Client: The target is an archaeal Smr domain-containing protein, possibly just one domain of it: MNEIDLHGTGLFDAKLKIIESTTRAYNSDWNGLVFIHGYHGGTAIRDYIRSKHFVQDLASEGLNIPMKLDTSKPGSTSIIFP

The starting nanobody, numbered sequentially along the chain, is: QVQLQESGGGLVQAGDSLRLSCAASGRTFSSYAMGWFRQAPGKEREFVAASGSSTYYADSVKGRFTISRNNAKNTVYLQMNSLKPEDTAVYYCVAAKFIHSLFAYLEDLFPYWGQGTQVTVSS

Co-folded model of the target and the binder:
């Protein structure tokens, strides 16, 4: 899977990059992607990706991307498309 | 896979109207976003319009162009009114499974492209 490194990225810019990258991966029929965010200096990016706010921010009106999250690692979150 | 076929291009005069059509085949695409990009000679491709859960227009065409779709026919349309010489371009139909409003203008987020249809607007 392709990996997106979000270390050193502010939360607002990280949200934009996460939304754009997820959209690109889904439209390109990739199996998924990995966000590398860490957790030592804070968890804001991880908390966003693992929250309902991420899914809500992805949705244009009435359209949802089907996906599952792998949250088994503290420093990364994987998106898996069915 | 999605295959896209444009039609309706041609030579018109400034002030005229023209309607482009794009038929999609290969699967039912009622859940796909459809749209249009254009490329004038010597210029980069530019976003024109897209229809997903909402509709989006480039500022240069707002009020003159209207995107619409007929999901039963898997067809998207671009109604172009008050045409100007500056609208002269090859018009490309595009499709993607999903668009986000913040990124609807980015051509690399659309994996499916038609071959294009020429629109020429003379003065």
């Amino acid at each position: 899977m392709n990996e997106i490194d979000l270390h050193g990225t502010g939360l607002f810019d990280a949200k934009l990059k996460i939304i754009e990258s997820t959209t690109r991966a889904y439209n390109s029929d990739w199996n998924g992607l990995v966000f590398i965010h860490g957790y030592h200096g804070g968890t804001a990016i991880r908390d966003y990706i693992r929250s309902k706010h991420f899914v809500q921010d992805l949705a244009s009106e009435g359209l949802n991307i089907p996906m599952k999250l792998d949250t088994s690692k503290p420093g990364s979150t994987s998106i898996i498309f069915p | 896979q999605v295959q896209l076929q444009e039609s309706g291009g041609g030579l018109v005069q400034a002030g005229d109207s023209l309607r482009l059509s794009c038929a999609a085949s290969g699967r039912t695409f009622s859940s796909y976003a459809m749209g249009w990009f254009r490329q004038a000679p010597g210029k980069e491709r530019e976003f024109v319009a897209a229809s997903g859960s909402s509709t989006y227009y480039a500022d240069s065409v707002k009020g003159r162009f209207t995107i619409s779709r007929n999901n039963a026919k898997n067809t998207v349309y671009l109604q172009m009114n008050s045409l100007k010489p500056e609208d002269t371009a090859v018009y490309y139909c595009v499709a993607a499974k999903f668009i986000h409003s913040l990124f609807a203008y980015l051509e690399d987020l659309f994996p499916y492209w038609g071959q294009g249809t020429q629109v020429t607007v003379s003065s």

Consultant: All structures and binding effects here are model predictions, and experiments might show something different.

Client: In the nanobody's CDR3, K97 forms a salt bridge with target D29 and contacts Y26. H100 packs against target I19 and L58 and hydrogen-bonds to the D57 backbone. Does K97A+H100L reduce binding?

Consultant: Yes, predicted binding falls sharply, and no reliable complex emerges. Both side chains lose their polar groups, which probably matters, but I can't separate their effects.

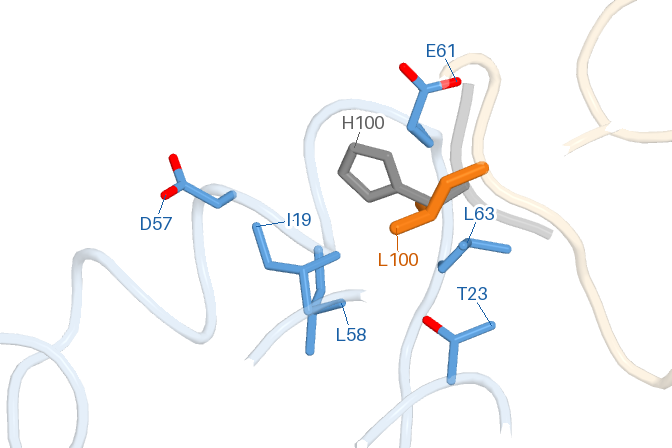
H100L near target I19, D57 and L58, with the old side chain gray, the new one orange and target residues blue. Each close-up shows one of several predicted models, with close polar atoms joined by dashes; the discussion ignores those that don't recur across predictions.

Client: S53, in CDR2, hydrogen-bonds to target S60 and the E61 backbone. Would S53H strengthen the grip?

Consultant: Yes, it strengthens predicted binding, and this variant becomes the working design. H53 bonds to target E61 through its backbone and packs against E61 and L63. The ring probably covers surface that serine can't reach. Nanobody F98 and H100 also gain contact with target S60, though F103 loses L16.

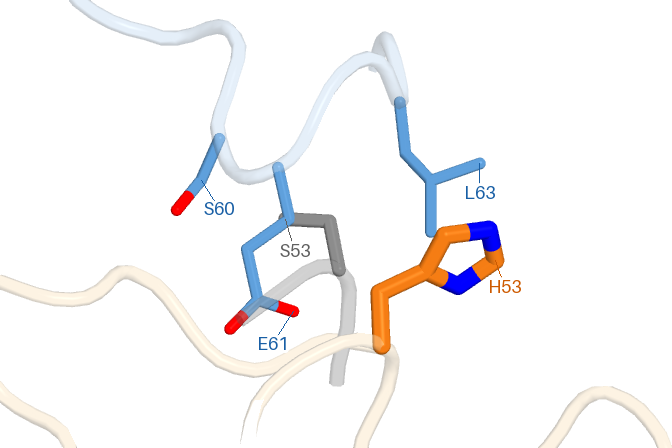
S53H beside target S60, E61 and L63.

Client: I99, in CDR3, only grazes target S60. Tell me what I99N does to affinity.

Consultant: It lowers predicted affinity. Asparagine merely brushes target S60 and E61, while the neighboring F98 loses its packing against target T23. Isoleucine may help by shaping the loop.

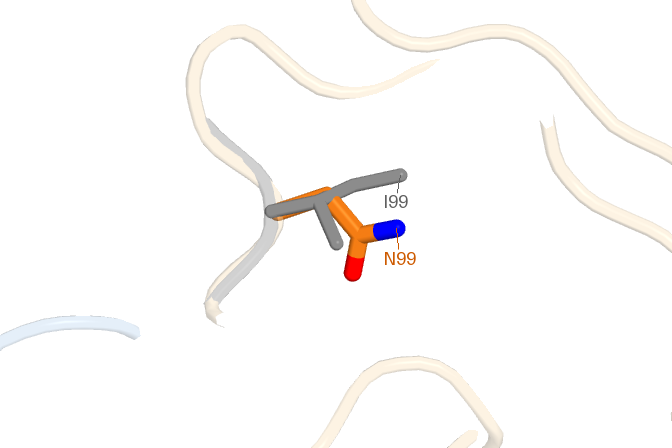
I99N, with no target residue close enough to draw.

Client: H100 sits against target I19, D57, L58 and S60. L109, also in CDR3, rests on target R24, its backbone bonded to N27. Quick sanity check on H100M+L109E: gain, loss, or wash?

Consultant: A large predicted loss, with no dependable binding arrangement. Glutamate might seem a natural partner for R24, but this pair gives up both a nonpolar contact and histidine's hydrogen-bonding ring. Either could be responsible.

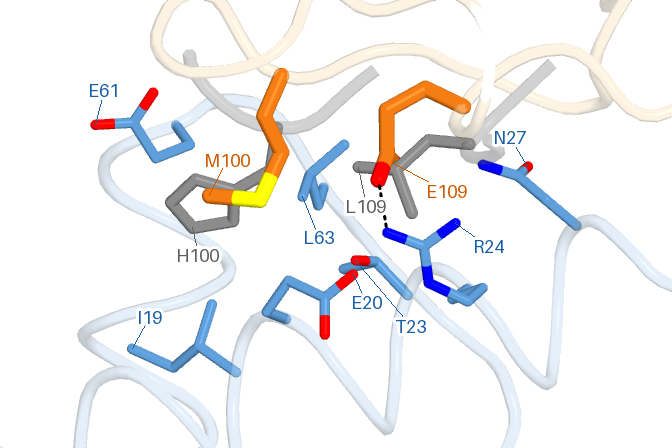
H100M+L109E near target I19, T23, R24 and N27.

Client: In CDR3, A96 lightly touches target N27, and L102 hardly reaches target L16. Does A96L+L102E reduce binding?

Consultant: Yes, severely in the prediction, which no longer places the nanobody with confidence. Such faint contacts don't explain it. Crowding at 96 or a charge near the target's nonpolar L16 are possibilities.

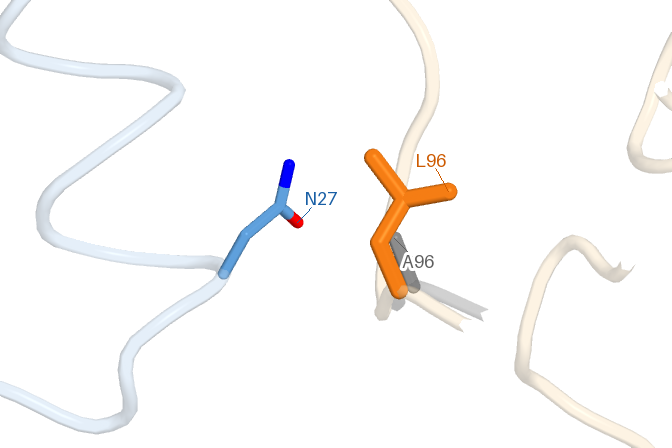
A96L beside target N27.

Client: F103, in CDR3, lies against I19 and E20 on a target helix. Would F103L strengthen the grip?

Consultant: No, it weakens the predicted grip. Leucine touches the same residues, but nanobody D108 loses its salt bridge to target R24, and Y112 its hydrogen bond to target D29. Phenylalanine's shape may seat the loop better.

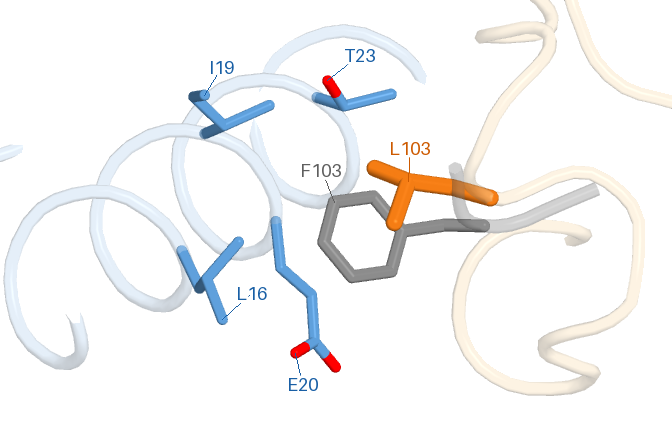
F103L beside target L16, I19, E20 and T23.

Client: K97 engages target Y26, N27 and D29, and F103 covers target I19 and E20. Tell me what K97R+F103S does to affinity.

Consultant: It lowers predicted affinity drastically, leaving no credible complex. Arginine keeps the charge but changes the geometry, while serine removes most of the packing surface. Since F103L already hurts, I suspect 103, though K97R could contribute.

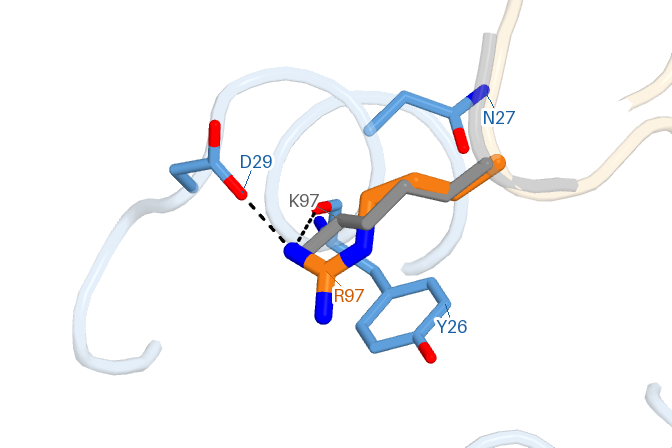
K97R beside target Y26, N27 and D29.

Client: I99 skims target S60, and L109 contacts target R24 and N27. Quick check on I99T+L109S: gain, loss, or wash?

Consultant: A heavy predicted loss, again without a trustworthy structure. Both substitutions trade nonpolar bulk for a small polar group, possibly loosening CDR3. Neither is isolated here.

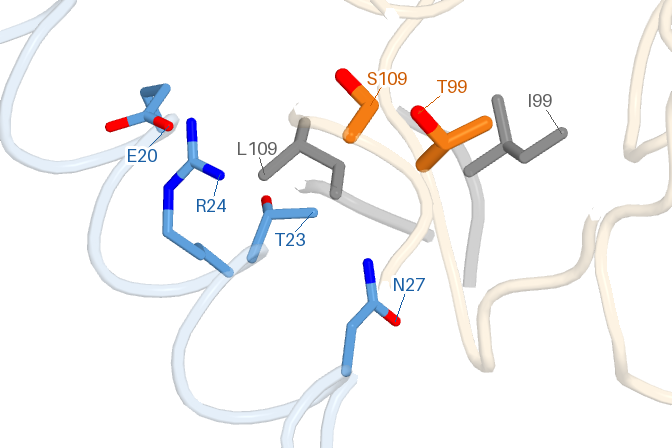
I99T+L109S, with target E20, T23, R24 and N27.

Client: Y112, at the end of CDR3, hydrogen-bonds to target D29. Does Y112F reduce binding?

Consultant: No, predicted binding holds. Without the hydroxyl, the ring makes no lasting target contact, so that bond seems dispensable, perhaps because nanobody K97 also pairs with D29. The working design keeps tyrosine.

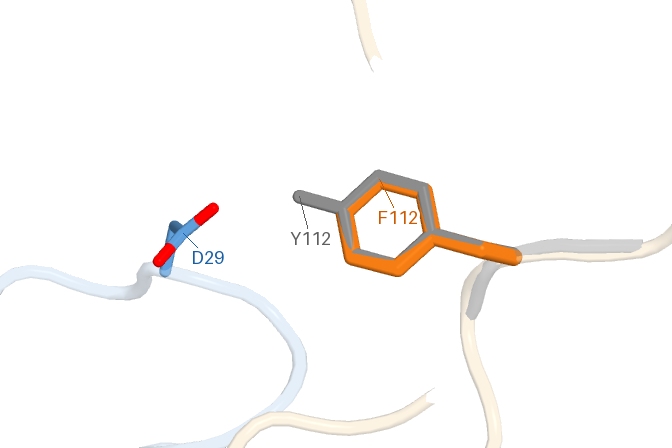
Y112F near target D29.

Client: S54, in CDR2, packs against target E61 and bonds to it through side chain and backbone. D108, in CDR3, forms a salt bridge with target R24 but sits near E20. Would S54Y+D108S strengthen the grip?

Consultant: Yes, predicted binding strengthens, and both substitutions join S53H in the working design. Y54 keeps the backbone bond and packing with target E61, S108 hydrogen-bonds to target R24, and the I99 backbone gains a bond to target S60. Removing repulsion between D108 and E20 may help, but neither substitution can take the credit alone.

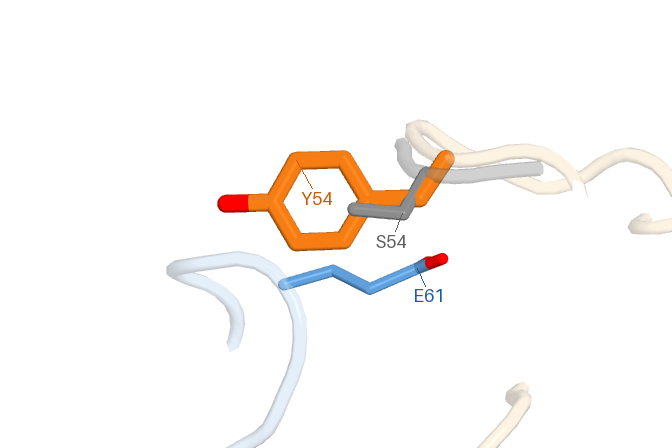
S54Y beside target E61.

Client: L106, in CDR3, packs against target E20. Tell me what L106R does to affinity.

Consultant: It lowers predicted affinity. Arginine forms a salt bridge with E20, but nanobody S108 loses its bond to target R24. An exposed charge pair competes with water and may be worth less than leucine's fit.

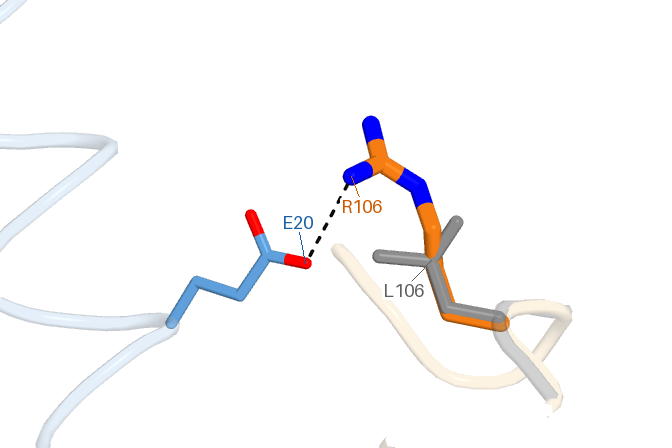
L106R beside target E20.

Client: The I99 backbone now bonds to target S60, and L106 still rests on target E20. Quick check on I99F+L106R: gain, loss, or wash?

Consultant: A predicted loss. F99 keeps the backbone bond, and R106 both packs and pairs with E20. New contacts appear, including nanobody F98 with target N64, but A96 loses target N27 and S108 loses target R24. The loop seems to shift without benefit.

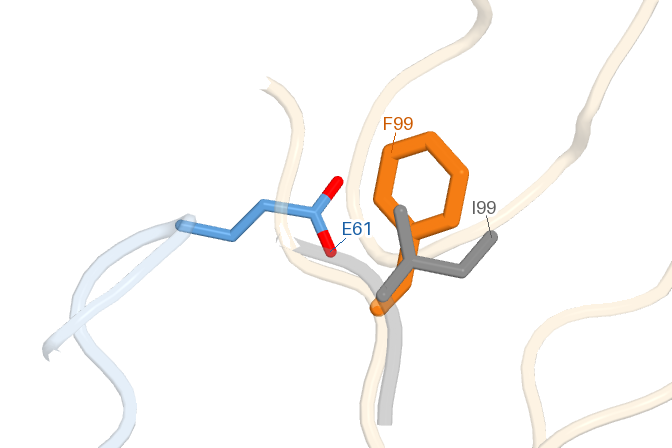
I99F near target E61.

Client: G52, in CDR2, barely reaches target E61. With L106 starting on target E20 again, does G52A+L106R reduce binding?

Consultant: Yes, it reduces predicted binding. Alanine still only brushes E61, and R106 again pairs with E20. This time S108 keeps its bond, so losing it can't be the whole explanation for the arginine variants. Alanine's own effect is unclear.

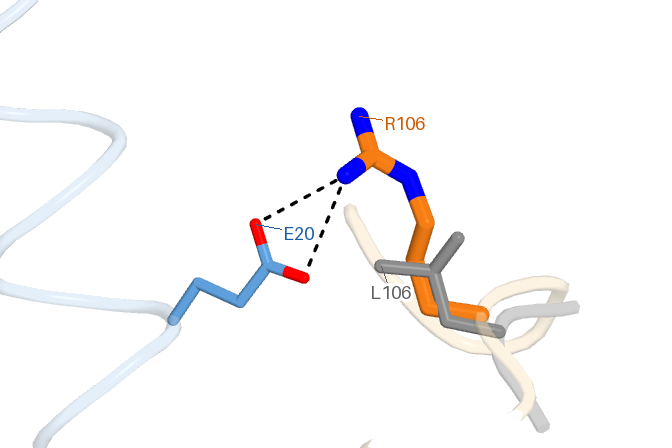
L106R next to target E20.

Client: Would I99F alone, at that backbone contact with target S60, strengthen the grip?

Consultant: No, the predicted grip weakens. The bond survives and nanobody F98 gains target A59 and N64, but A96, H100 and F103 lose their packing against target N27, I19 and E20, respectively. As with asparagine, the effects fall on neighbors, suggesting that isoleucine positions the loop.

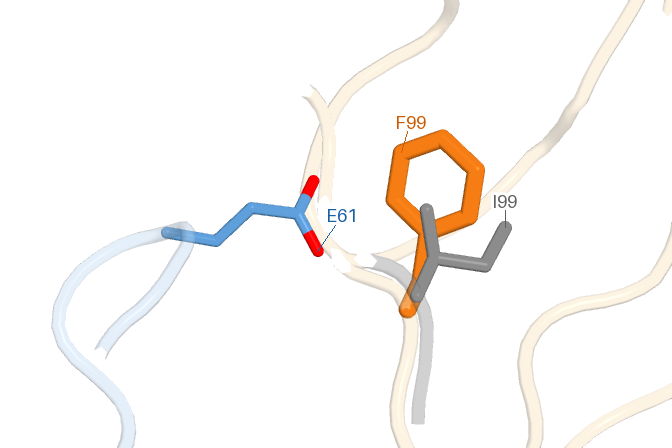
I99F with target E61 nearby.

Client: L106 leans on target E20, and S108 hydrogen-bonds to target R24. Tell me what L106A+S108T does to affinity.

Consultant: It lowers predicted affinity. Alanine makes no persistent contact, and threonine bonds to E20 instead of R24. Nanobody L109 picks up packing against E20, apparently without compensating. Either substitution could account for the decline.

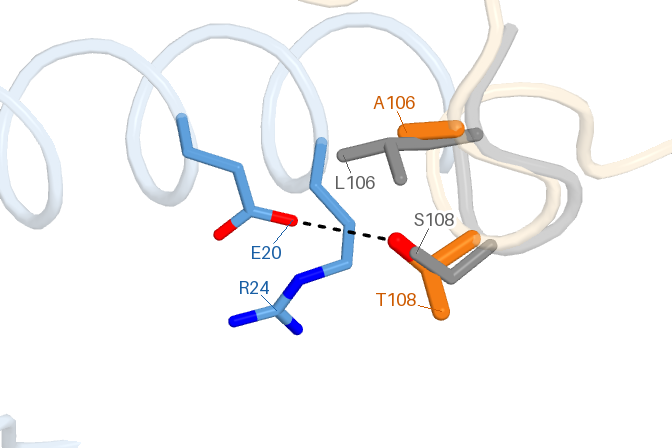
L106A+S108T beside target E20 and R24.

Client: Y54 has packing and a backbone bond with target E61, while F103 sits on target I19 and E20. Quick check on Y54K+F103W: gain, loss, or wash?

Consultant: A large predicted loss. Lysine packs against E61 but forms no salt bridge and loses the backbone bond. Tryptophan additionally reaches target L16, while I99 loses its bond to target S60. The bigger ring may displace the loop, though lysine could also be to blame.

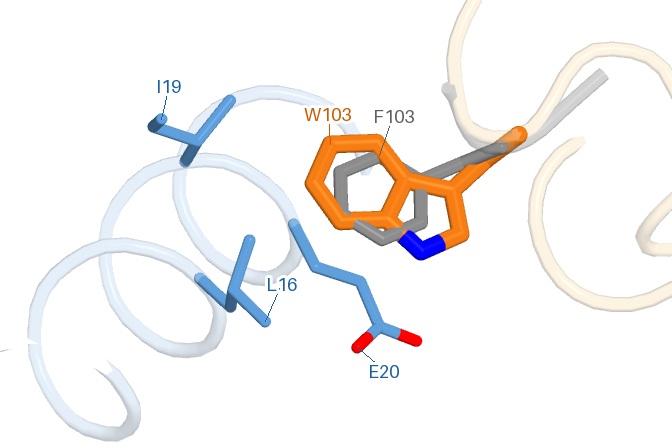
F103W beside target L16, I19 and E20.

Client: Does Y54G alone, removing the ring that rests on target E61, reduce binding?

Consultant: Yes, predicted binding drops. Glycine scarcely touches E61, and nanobody H53 loses its backbone bond and Y56 its packing with that same residue. Glycine's flexibility probably unsettles this stretch of CDR2.

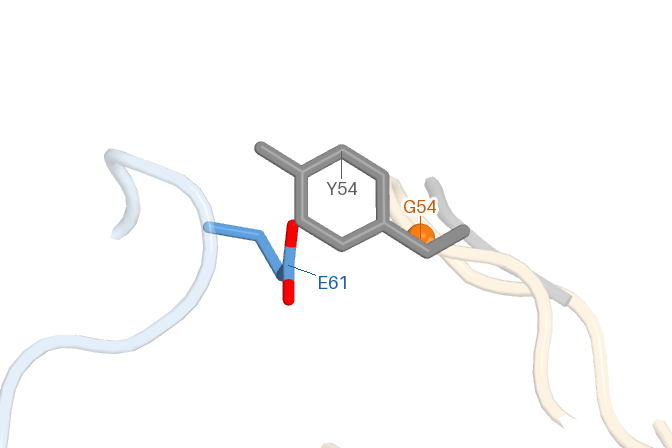
Y54G beside target E61.

Client: Would Y54N, at that same contact with target E61, strengthen the grip?

Consultant: No, predicted binding stays roughly where it was, and the working design keeps Y54. Asparagine preserves both the backbone bond and the packing, so an aromatic ring seems unnecessary here.

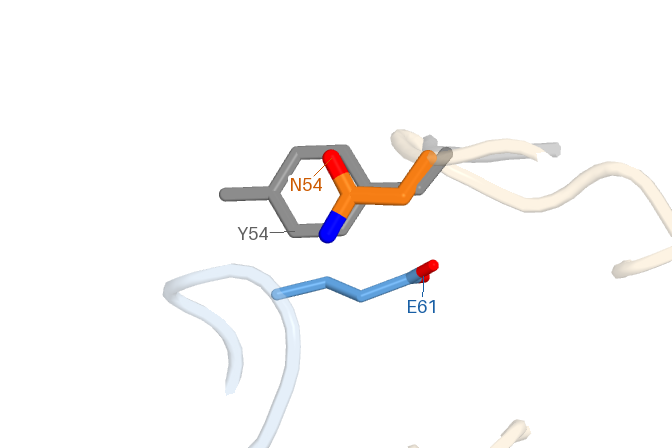
Y54N beside target E61.

Client: Back to F103, on target I19 and E20. Tell me what F103K does to affinity.

Consultant: It lowers predicted affinity steeply, and no convincing complex remains. Lysine could in principle pair with E20, but it probably can't replace a flat, nonpolar ring against I19.

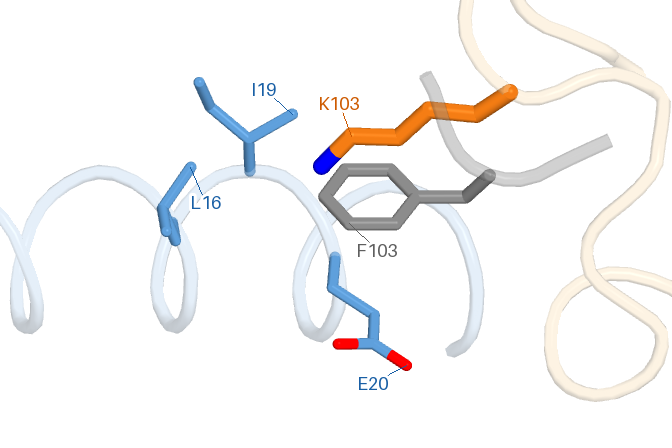
F103K near target L16, I19 and E20.

Client: Which design comes out best, and what does this target want?

Consultant: The best carries S53H+S54Y+D108S. Its predicted binding is far better than the start's, with moderate confidence in the interface. Its sequence is: QVQLQESGGGLVQAGDSLRLSCAASGRTFSSYAMGWFRQAPGKEREFVAASGHYTYYADSVKGRFTISRNNAKNTVYLQMNSLKPEDTAVYYCVAAKFIHSLFAYLESLFPYWGQGTQVTVSS

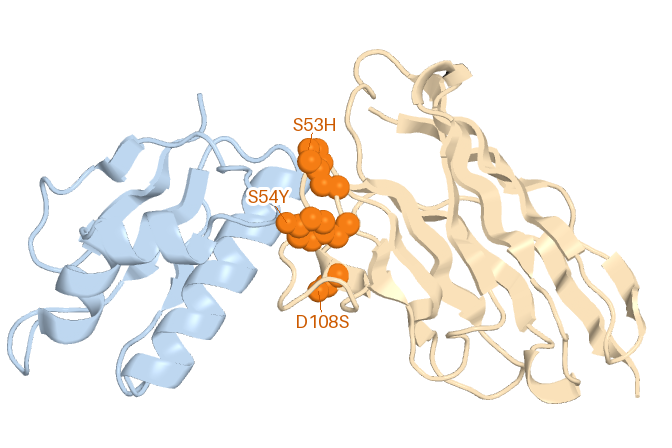
The final complex, with the target pale blue, the nanobody pale orange and side chains differing from the start as orange spheres.

Consultant: The predictions favor a nonpolar CDR3 face against the target's helices: phenylalanine at 103 on I19 and E20, leucine at 106 on E20, and leucine at 109 on R24. Nanobody F98, never varied, packs against target T23, Y26, L63 and I65, while isoleucine at 99 seems to support the loop.

For polar contacts, they favor keeping K97 by target D29 and H100 by target D57, although these, like L109, change only in paired substitutions. Neutral serine at 108 appears to suit the spot between target E20 and R24, and the Y112 hydroxyl looks optional. In CDR2, they favor histidine at 53 against target E61 and L63, and tyrosine or asparagine at 54, preserving the backbone bond to E61.

They argue against glycine at 54, replacing I99 or F103, and trading nonpolar side chains for positive charges beside target E20, even when a salt bridge forms.